# Designing a nanobody against UPF0102 protein EYP17_01920

The target is the bacterial UPF0102 protein EYP17_01920.

Target sequence: MKRTERGKFGEDVAVRWLEGKGIKILAKNFKVRGGEVDLVAQEGDVLAFVEVKTGRPWAFGPPESWVTPRKRKHLVRAARSYLAKNPWDGEVRFDVLAVEVRGDEVHVRHLRDAFRPE

Starting nanobody, numbered sequentially along the chain: QVQLQESGGGLVQAGGSLRLSCAASGSVLSIDSAGWYRQAPGKQREFVAISYGDRNFYAGSVKGRFTISRDNAKNTVYLQMNSLEPEDTAVYYCNVMVGGRSYWGQGTQVTVSA

The two are predicted to dock like this:
């Protein structure tokens, strides 16, 4: 699977995974200068900014390493821009959804509250 | 608006086979990708299979026993289930991606008896 195709595949899997859990998808591929987030989702009274990672199981490492400090800054920038246009009074959360692919086998892991903005 | 209707569920003995169908109707120009999910009583909905582009993907628990396919002319998605086990008992849900939007069916019951 080509790199760009893998990204789109991962997002399709992520959307379905989240919707199967009763989570609403509000936006996909929200981008601003110096920031981007793959999915913006609503889980009850929580607005979640979701990073989707797709790859082989061994490429993920431990959960605390799933989002680099640089990626955290990019996610927070995107979230602030989104909130400026879409005010939200409830909780805000940053999540990672890992789509693990090995051959034709897929497994999904959802890490809620992967980090807190500083 | 797209509506999905699953069919083909039922009661089958262990070792048997079933073929599920999922017909998409409404404003369907093309199906970008399609999948099957299932939910056993008291459990969370889990991934079963996805057809994406010219490739098919499966959960480890069904690989080699289940085959997803689709007929784009009929806007219909299939799940061939062979070598069924009691642990496959669940409500099976179809999902399709059309125009970047995800749509879910209401489910069809599959019960596998020992």
């Amino acid at each position: 699977m080509k790199r760009t195709e893998r990204g789109k595949f991962g997002e399709d899997v992520a959307v379905r995974w989240l919707e199967g859990k009763g989570i609403k998808i509000l936006a996909k591929n929200f981008k601003v200068r110096g920031g981007e987030v793959d999915l913006v989702a609503q889980e009850g009274d929580v607005l979640a900014f979701v990073e989707v990672k797709t790859g082989r199981p061994w490429a993920f490492g431990p959960p605390e390493s799933w989002v680099t400090p640089r990626k955290r800054k990019h996610l927070v920038r995107a979230a602030r821009s989104y909130l400026a246009k879409n005010p939200w009074d409830g909780e805000v959360r940053f999540d990672v959804l890992a789509v693990e692919v090995r051959g034709d086998e897929v497994h999904v892991r959802h890490l809620r509250d992967a980090f807190r903005p500083e | 608006q797209v509506q999905l209707q699953e069919s083909g569920g039922g009661l089958v003995q262990a070792g048997g086979s079933l073929r599920l169908s999922c017909a998409a109707s409404g404003s369907v120009l093309s199906i970008d990708s399609a999948g099957w999910y299932r939910q056993a009583p008291g459990k969370q909905r889990e991934f079963v299979a996805i057809s994406y582009g010219d490739r098919n993907f499966y959960a480890g628990s069904v690989k080699g026993r289940f085959t997803i396919s689709r007929d784009n002319a009929k806007n219909t998605v299939y799940l061939q289930m062979n070598s069924l086990e009691p642990e496959d008992t669940a409500v099976y849900y179809c999902n399709v991606m059309v125009g970047g939007r995800s749509y879910w069916g209401q489910g069809t019951q599959v019960t596998v008896s020992a």

All structures and binding effects here are computed rather than measured, so they may be mistaken.

## The CDR loops along the target's helix and strand edge

What happens when the starting nanobody takes the mutations S33V/Y58Q?

Prediction: The candidate is a far poorer predicted binder, with no reliable placement on the target. In the parent, S33 in CDR1 hydrogen-bonds to target D12 and R16, and Y58 in CDR2 pairs its backbone with target D104 and V106. Valine lacks serine's hydroxyl and glutamine has no ring, so either could be responsible.

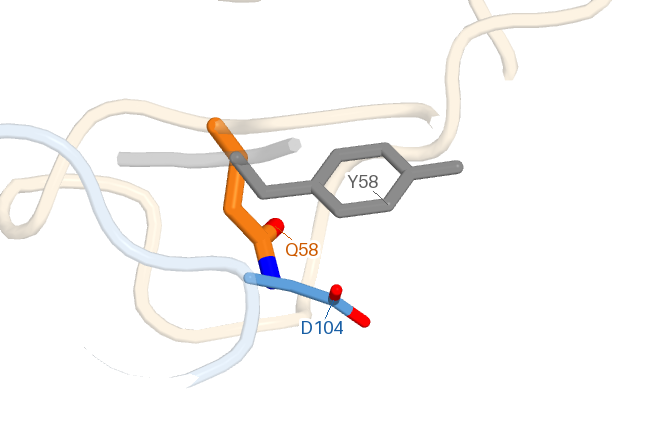
Y58Q beside target D104, with the old side chain gray, the new one orange and target residues blue. These views use one predicted model apiece and draw its polar contacts as dashes; only those that persist from model to model count as bonds in the text.

How does A34W/Y58H compare with the starting design?

Prediction: It is a poorer predicted binder. CDR1 position 34 only grazes target R16, even as tryptophan. H58 keeps the backbone bond to target D104 but loses the one to V106, and the binder's Y52 and F57 also give up some packing, suggesting a looser CDR2.

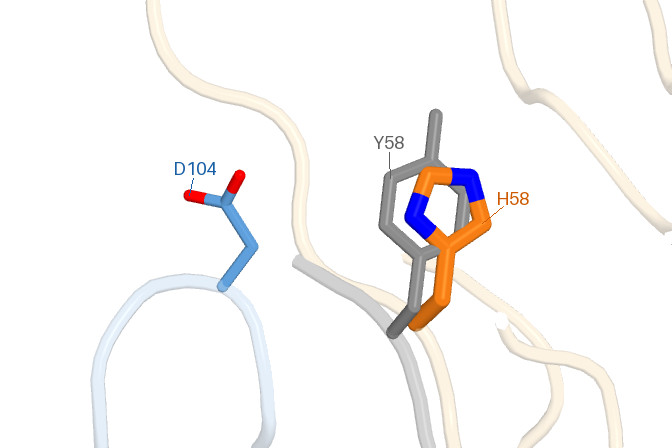
Y58H with target D104.

What does F57Y/M97R do?

Prediction: The result is a far poorer predicted binder. F57 in CDR2 rests against target M1, F9, V101, D104 and V106, a largely hydrophobic patch, and tyrosine loses V101. In CDR3, M97 lies against target D12 and R16. Arginine forms a salt bridge with D12 but approaches target K28, where repulsion may offset the gain.

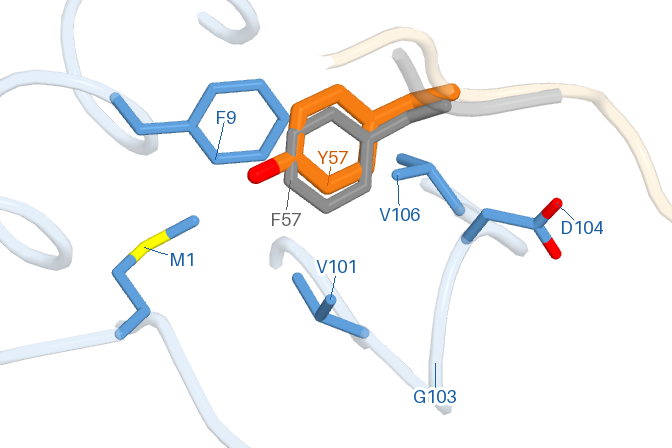
F57Y among target M1, F9, V101, D104 and V106.

And S33R/S102Y?

Prediction: This pair gives a far poorer predicted binder that cannot be placed with confidence. It replaces the serines that hydrogen-bond to target D12 and R16 (from position 33) and E19 (from position 102, in CDR3). Arginine might crowd or repel target R16, though the mutations cannot be judged separately.

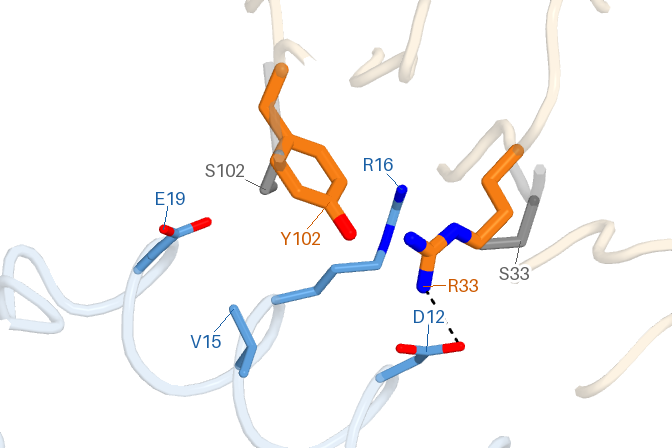
S33R/S102Y with target D12, V15, R16 and E19.

How does the nanobody respond to N56E/N95L?

Prediction: It becomes a far poorer predicted binder, without a dependable bound structure. N56 in CDR2 has little contact with target D104, whereas N95 in CDR3 lies against target R16 and hydrogen-bonds to it. Leucine's side chain cannot make that bond, and glutamate may be unwelcome near the acidic D104.

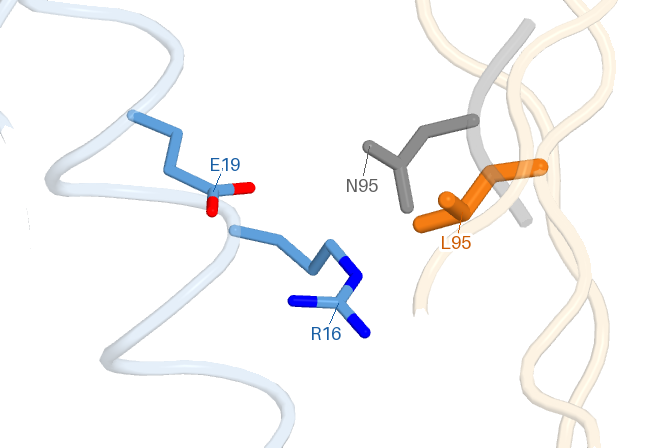
N95L with target R16 and E19.

What comes of N56D/M97D?

Prediction: Again the candidate is a far poorer predicted binder, and its position on the target is uncertain. In the parent, N56 brushes target D104 and M97 touches target D12. Each new aspartate would therefore sit near another, making repulsion a plausible cause.

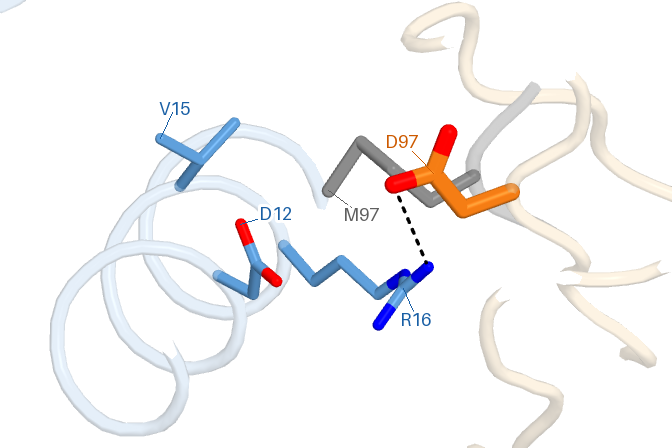
M97D with target D12, V15 and R16.

## The aromatic residues of CDR2 and their CDR3 neighbors

Where does Y52H/V96Q leave the design?

Prediction: It is a poorer predicted binder. Y52 in CDR2 covers target K8, F9 and D12 and hydrogen-bonds to the F9 backbone. The smaller histidine retains only the packing on K8 and F9. That seems the likelier cause, since CDR3 position 96 hardly reaches target R16 before or after.

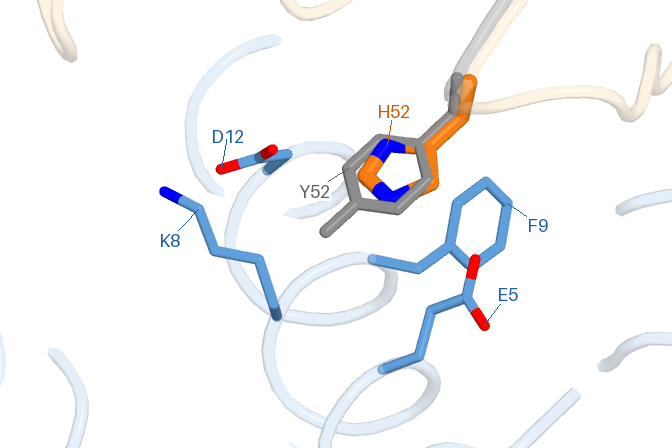
Y52H with target E5, K8, F9 and D12.

What is the effect of F57Y/G100E?

Prediction: A poorer predicted binder results. Y57 keeps phenylalanine's contacts this time, and E100 in CDR3 trades a backbone hydrogen bond to target K28 for a salt bridge. As in the earlier F57Y candidate, the binder's R55 loses its bond to the target G103 backbone. The added hydroxyl may sit awkwardly in the hydrophobic patch.

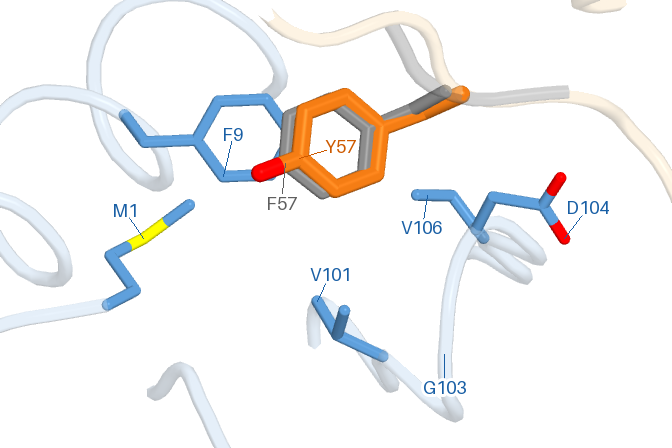
F57Y with target M1, F9, V101, G103, D104 and V106.

How does Y58F/S102Y fare?

Prediction: This is a better predicted binder, and it becomes the parent. F58 preserves the backbone pairing with target D104 and V106 and adds packing on D104. Y102 gives up serine's bond to target E19, but lies across target D12, V15 and R16 and hydrogen-bonds to D12, while the binder's M97 loses its packing there. Broader coverage of the helix may explain the gain, though either mutation could contribute.

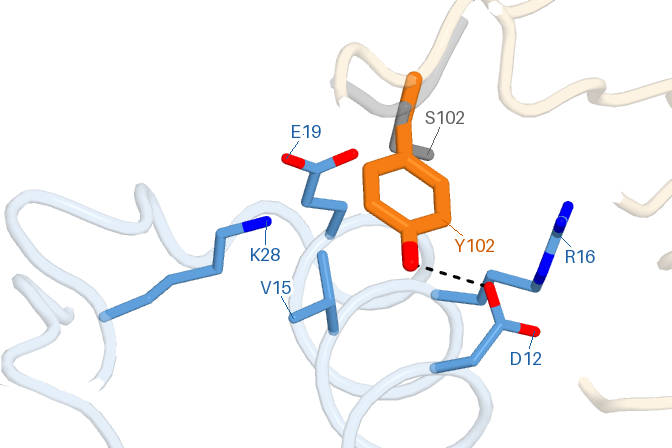
S102Y with target D12, V15, R16, E19 and K28.

What does Y52W/M97K do to the new parent?

Prediction: It yields a better predicted binder, and both mutations are carried forward. Y52 now touches only target F9 and D12, and the larger tryptophan extends to E5 and K8 as well. Lysine turns the marginal contact at position 97 into a salt bridge with target D12, without the close approach to K28 seen with arginine. Both changes plausibly help.

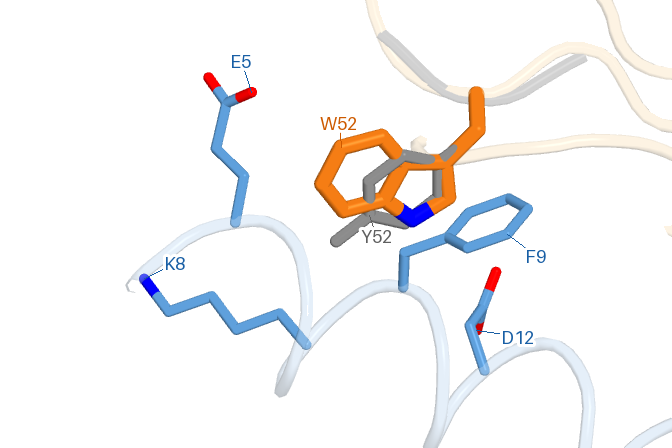
Y52W with target E5, K8, F9 and D12.

What about W52V/F58R?

Prediction: The candidate is a far poorer predicted binder. Valine reaches only target F9, leaving most of tryptophan's surface uncovered. R58 keeps the backbone pairing and forms a salt bridge with target D104, but the binder's K63 loses its own bridge to D104, so one charge pair apparently just replaces another.

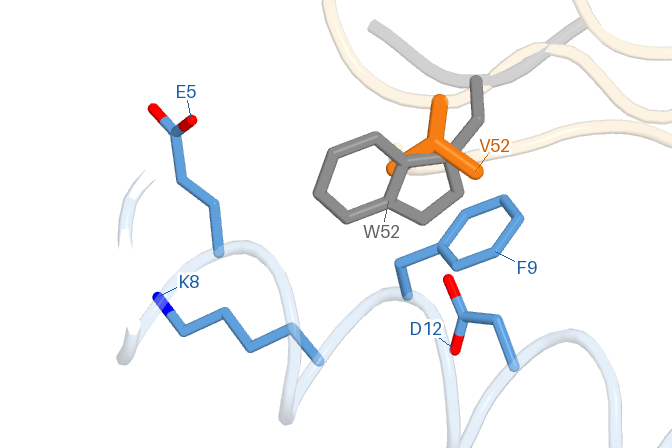
W52V with target E5, K8, F9 and D12.

## The rim of the interface

What follows from V28G/N56Q?

Prediction: The design is a better predicted binder and takes over as parent. CDR1 position 28 has no lasting target contact as either residue, and position 56 still only skims target D104. Elsewhere, the binder's Q44 gains packing on target K21, and its R55 loses the bond to target G103. These contacts do not clearly explain the improvement.

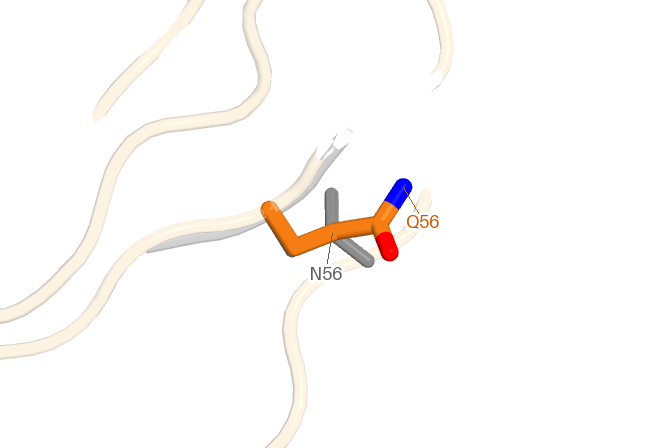
N56Q, with no target residue near enough to draw.

## Around target D12 and the CDR2 backbone

How does K97R/Y102T compare with this parent?

Prediction: It is a far poorer predicted binder. R97 keeps the salt bridge to target D12 but again nears the like-charged target K28. T102 hydrogen-bonds to target E19, abandoning tyrosine's contacts with D12, V15 and R16. The binder's W52 and W104 also lose hydrogen bonds, to target D12 and E19 respectively.

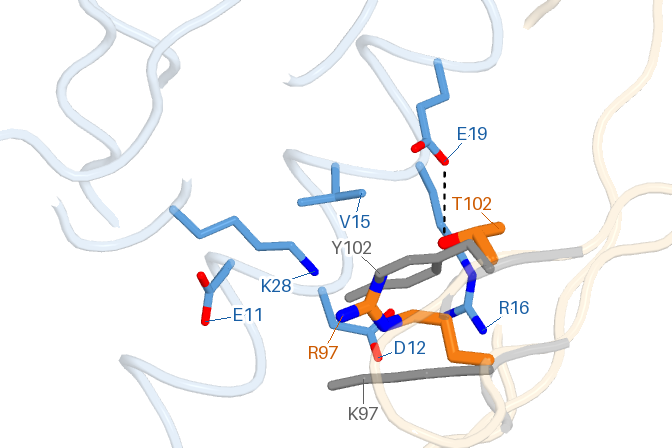
K97R/Y102T with target E11, D12, V15, R16, E19 and K28.

What changes with S33T/W52Y?

Prediction: The nanobody is a poorer predicted binder. Threonine keeps serine's bonds to target D12 and R16. Tyrosine touches the same target residues as tryptophan but hydrogen-bonds to the F9 backbone instead of D12. The contacts differ little, so the cost may lie in that switch, the smaller ring or threonine's extra methyl.

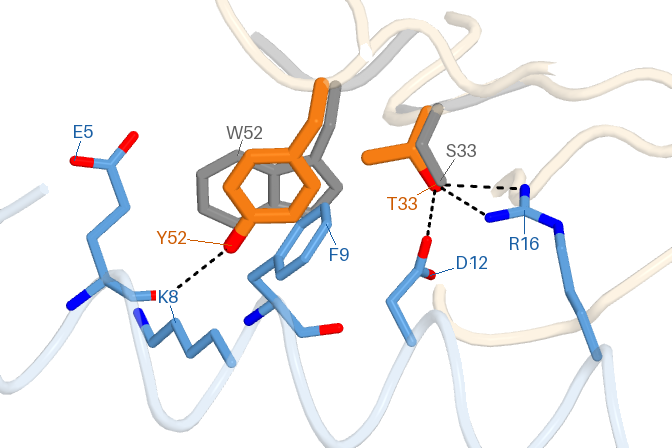
S33T/W52Y with target E5, K8, F9, D12 and R16.

And S33E/G100S?

Prediction: These make a far poorer predicted binder. Position 100 stays in only faint contact with target K28. E33 forms a salt bridge with target R16 but puts negative charge beside target D12, where serine made a hydrogen bond, and the binder's I50 and W52 lose packing. A site between opposite charges seems to suit a small neutral residue.

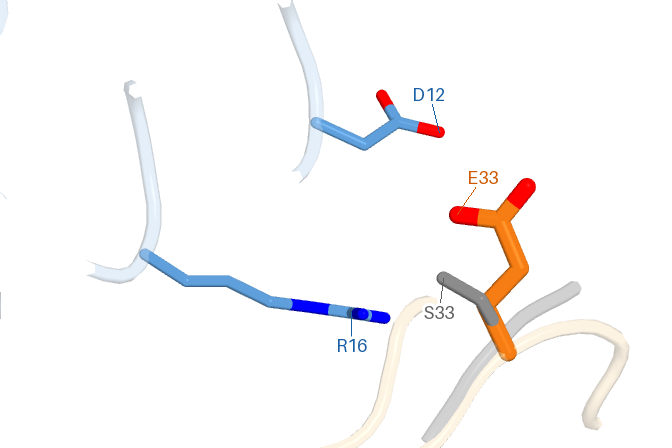
S33E with target D12 and R16.

What does A59L/Y102F bring?

Prediction: It gives a far poorer predicted binder. F102 still lies across target D12, V15 and R16 but cannot hydrogen-bond to D12. CDR2 position 59 has little target contact before or after. This points to the tyrosine hydroxyl, although leucine's bulk could also interfere.

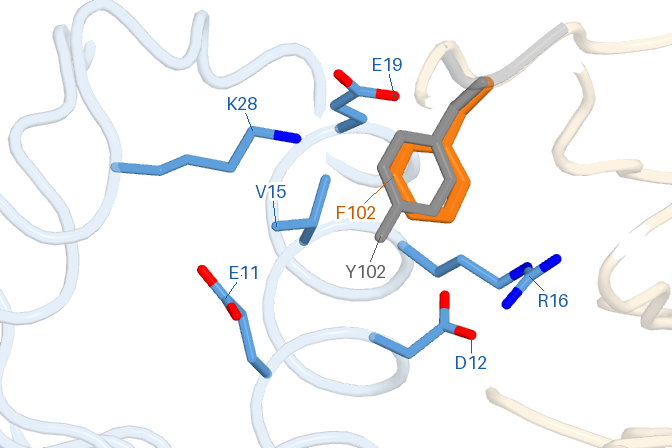
Y102F with target E11, D12, V15, R16, E19 and K28.

How does F58L/G100P turn out?

Prediction: The outcome is a far poorer predicted binder. L58 maintains the backbone pairing with target D104 and V106, and P100 gains a backbone bond to target K28. However, the binder's W52 and K97 both lose their polar links to target D12. Proline may reshape CDR3, or removing the ring may unsettle CDR2.

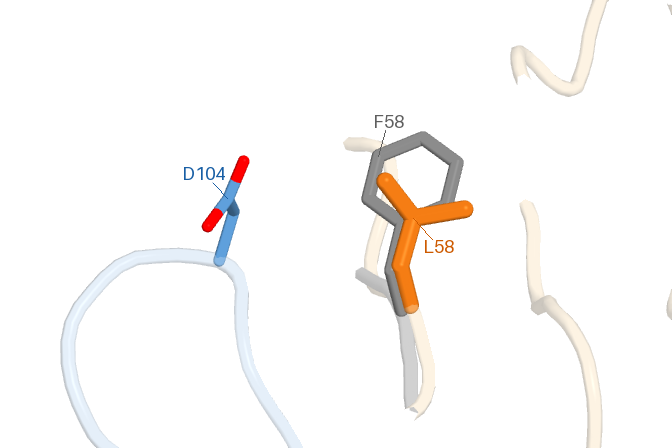
F58L with target D104.

What happens when F58Y/Y102S restores the starting residues at these positions?

Prediction: The candidate is a far poorer predicted binder. Y58 makes the same backbone bonds as phenylalanine, while S102 returns to target E19 and gives up D12, V15 and R16. The contact changes suggest that position 102 matters more, though neither mutation is tested alone.

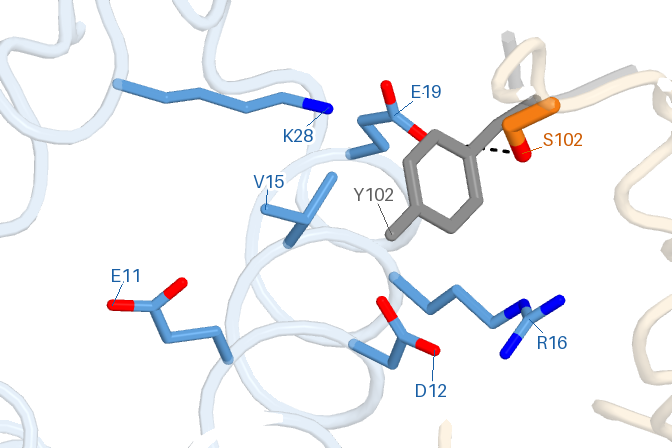
Y102S with target E11, D12, V15, R16, E19 and K28.

What is the result of I50K/V96F?

Prediction: It is a far poorer predicted binder. I50 in CDR2 rests on target F9. Lysine adds packing on target D12 and V13 and a salt bridge to D12, but comes close to the positive R16, and the binder's W52 loses its bond to D12. Position 96 remains peripheral, so the new charge is the likelier problem.

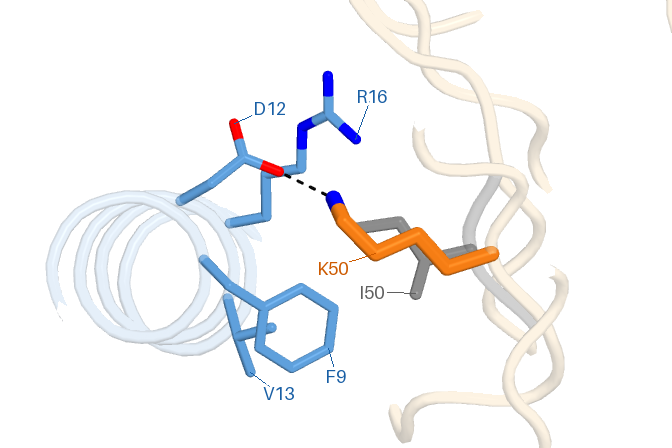
I50K with target F9, D12, V13 and R16.

## The whole interface

The best design overall carries V28G/Y52W/N56Q/Y58F/M97K/S102Y. It is a far better predicted binder than the start, with a confidently modelled interface.

Final nanobody: QVQLQESGGGLVQAGGSLRLSCAASGSGLSIDSAGWYRQAPGKQREFVAISWGDRQFFAGSVKGRFTISRDNAKNTVYLQMNSLEPEDTAVYYCNVKVGGRYYWGQGTQVTVSA

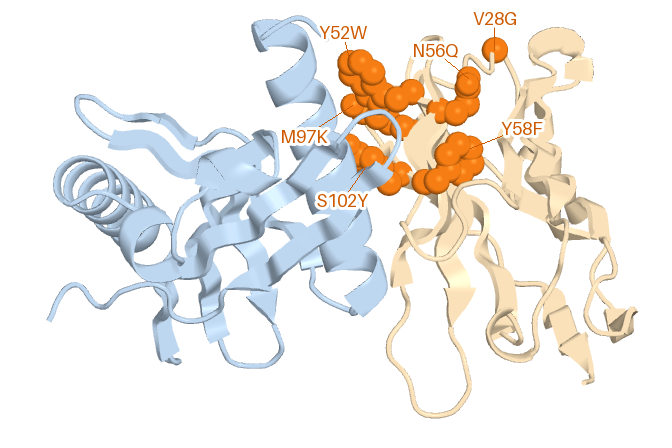
The final complex, with the target pale blue, the binder pale orange and side chains that differ from the start as orange spheres.

What does this target want from a binder?

The predictions favor surrounding target D12 and R16 with complementary side chains: a small hydroxyl at binder position 33, asparagine at 95, lysine at 97 and tyrosine, with both ring and hydroxyl, at 102. Around target F9 they favor tryptophan at 52 and hydrophobic I50 and F57, with F58 pairing its backbone to target D104 and V106. The binder's framework, never mutated here, also contributes: Y37, Q44, R45 and W104 meet the target helix from R16 to K21, F47 rests on target V106, and K63 pairs with target D104.

The predictions disfavor smaller residues at 52 or 102, tyrosine at 57, and salt bridges that bring a like charge close, as with binder E33, K50 and R97. Because mutations always come in pairs, each single-position preference remains an inference.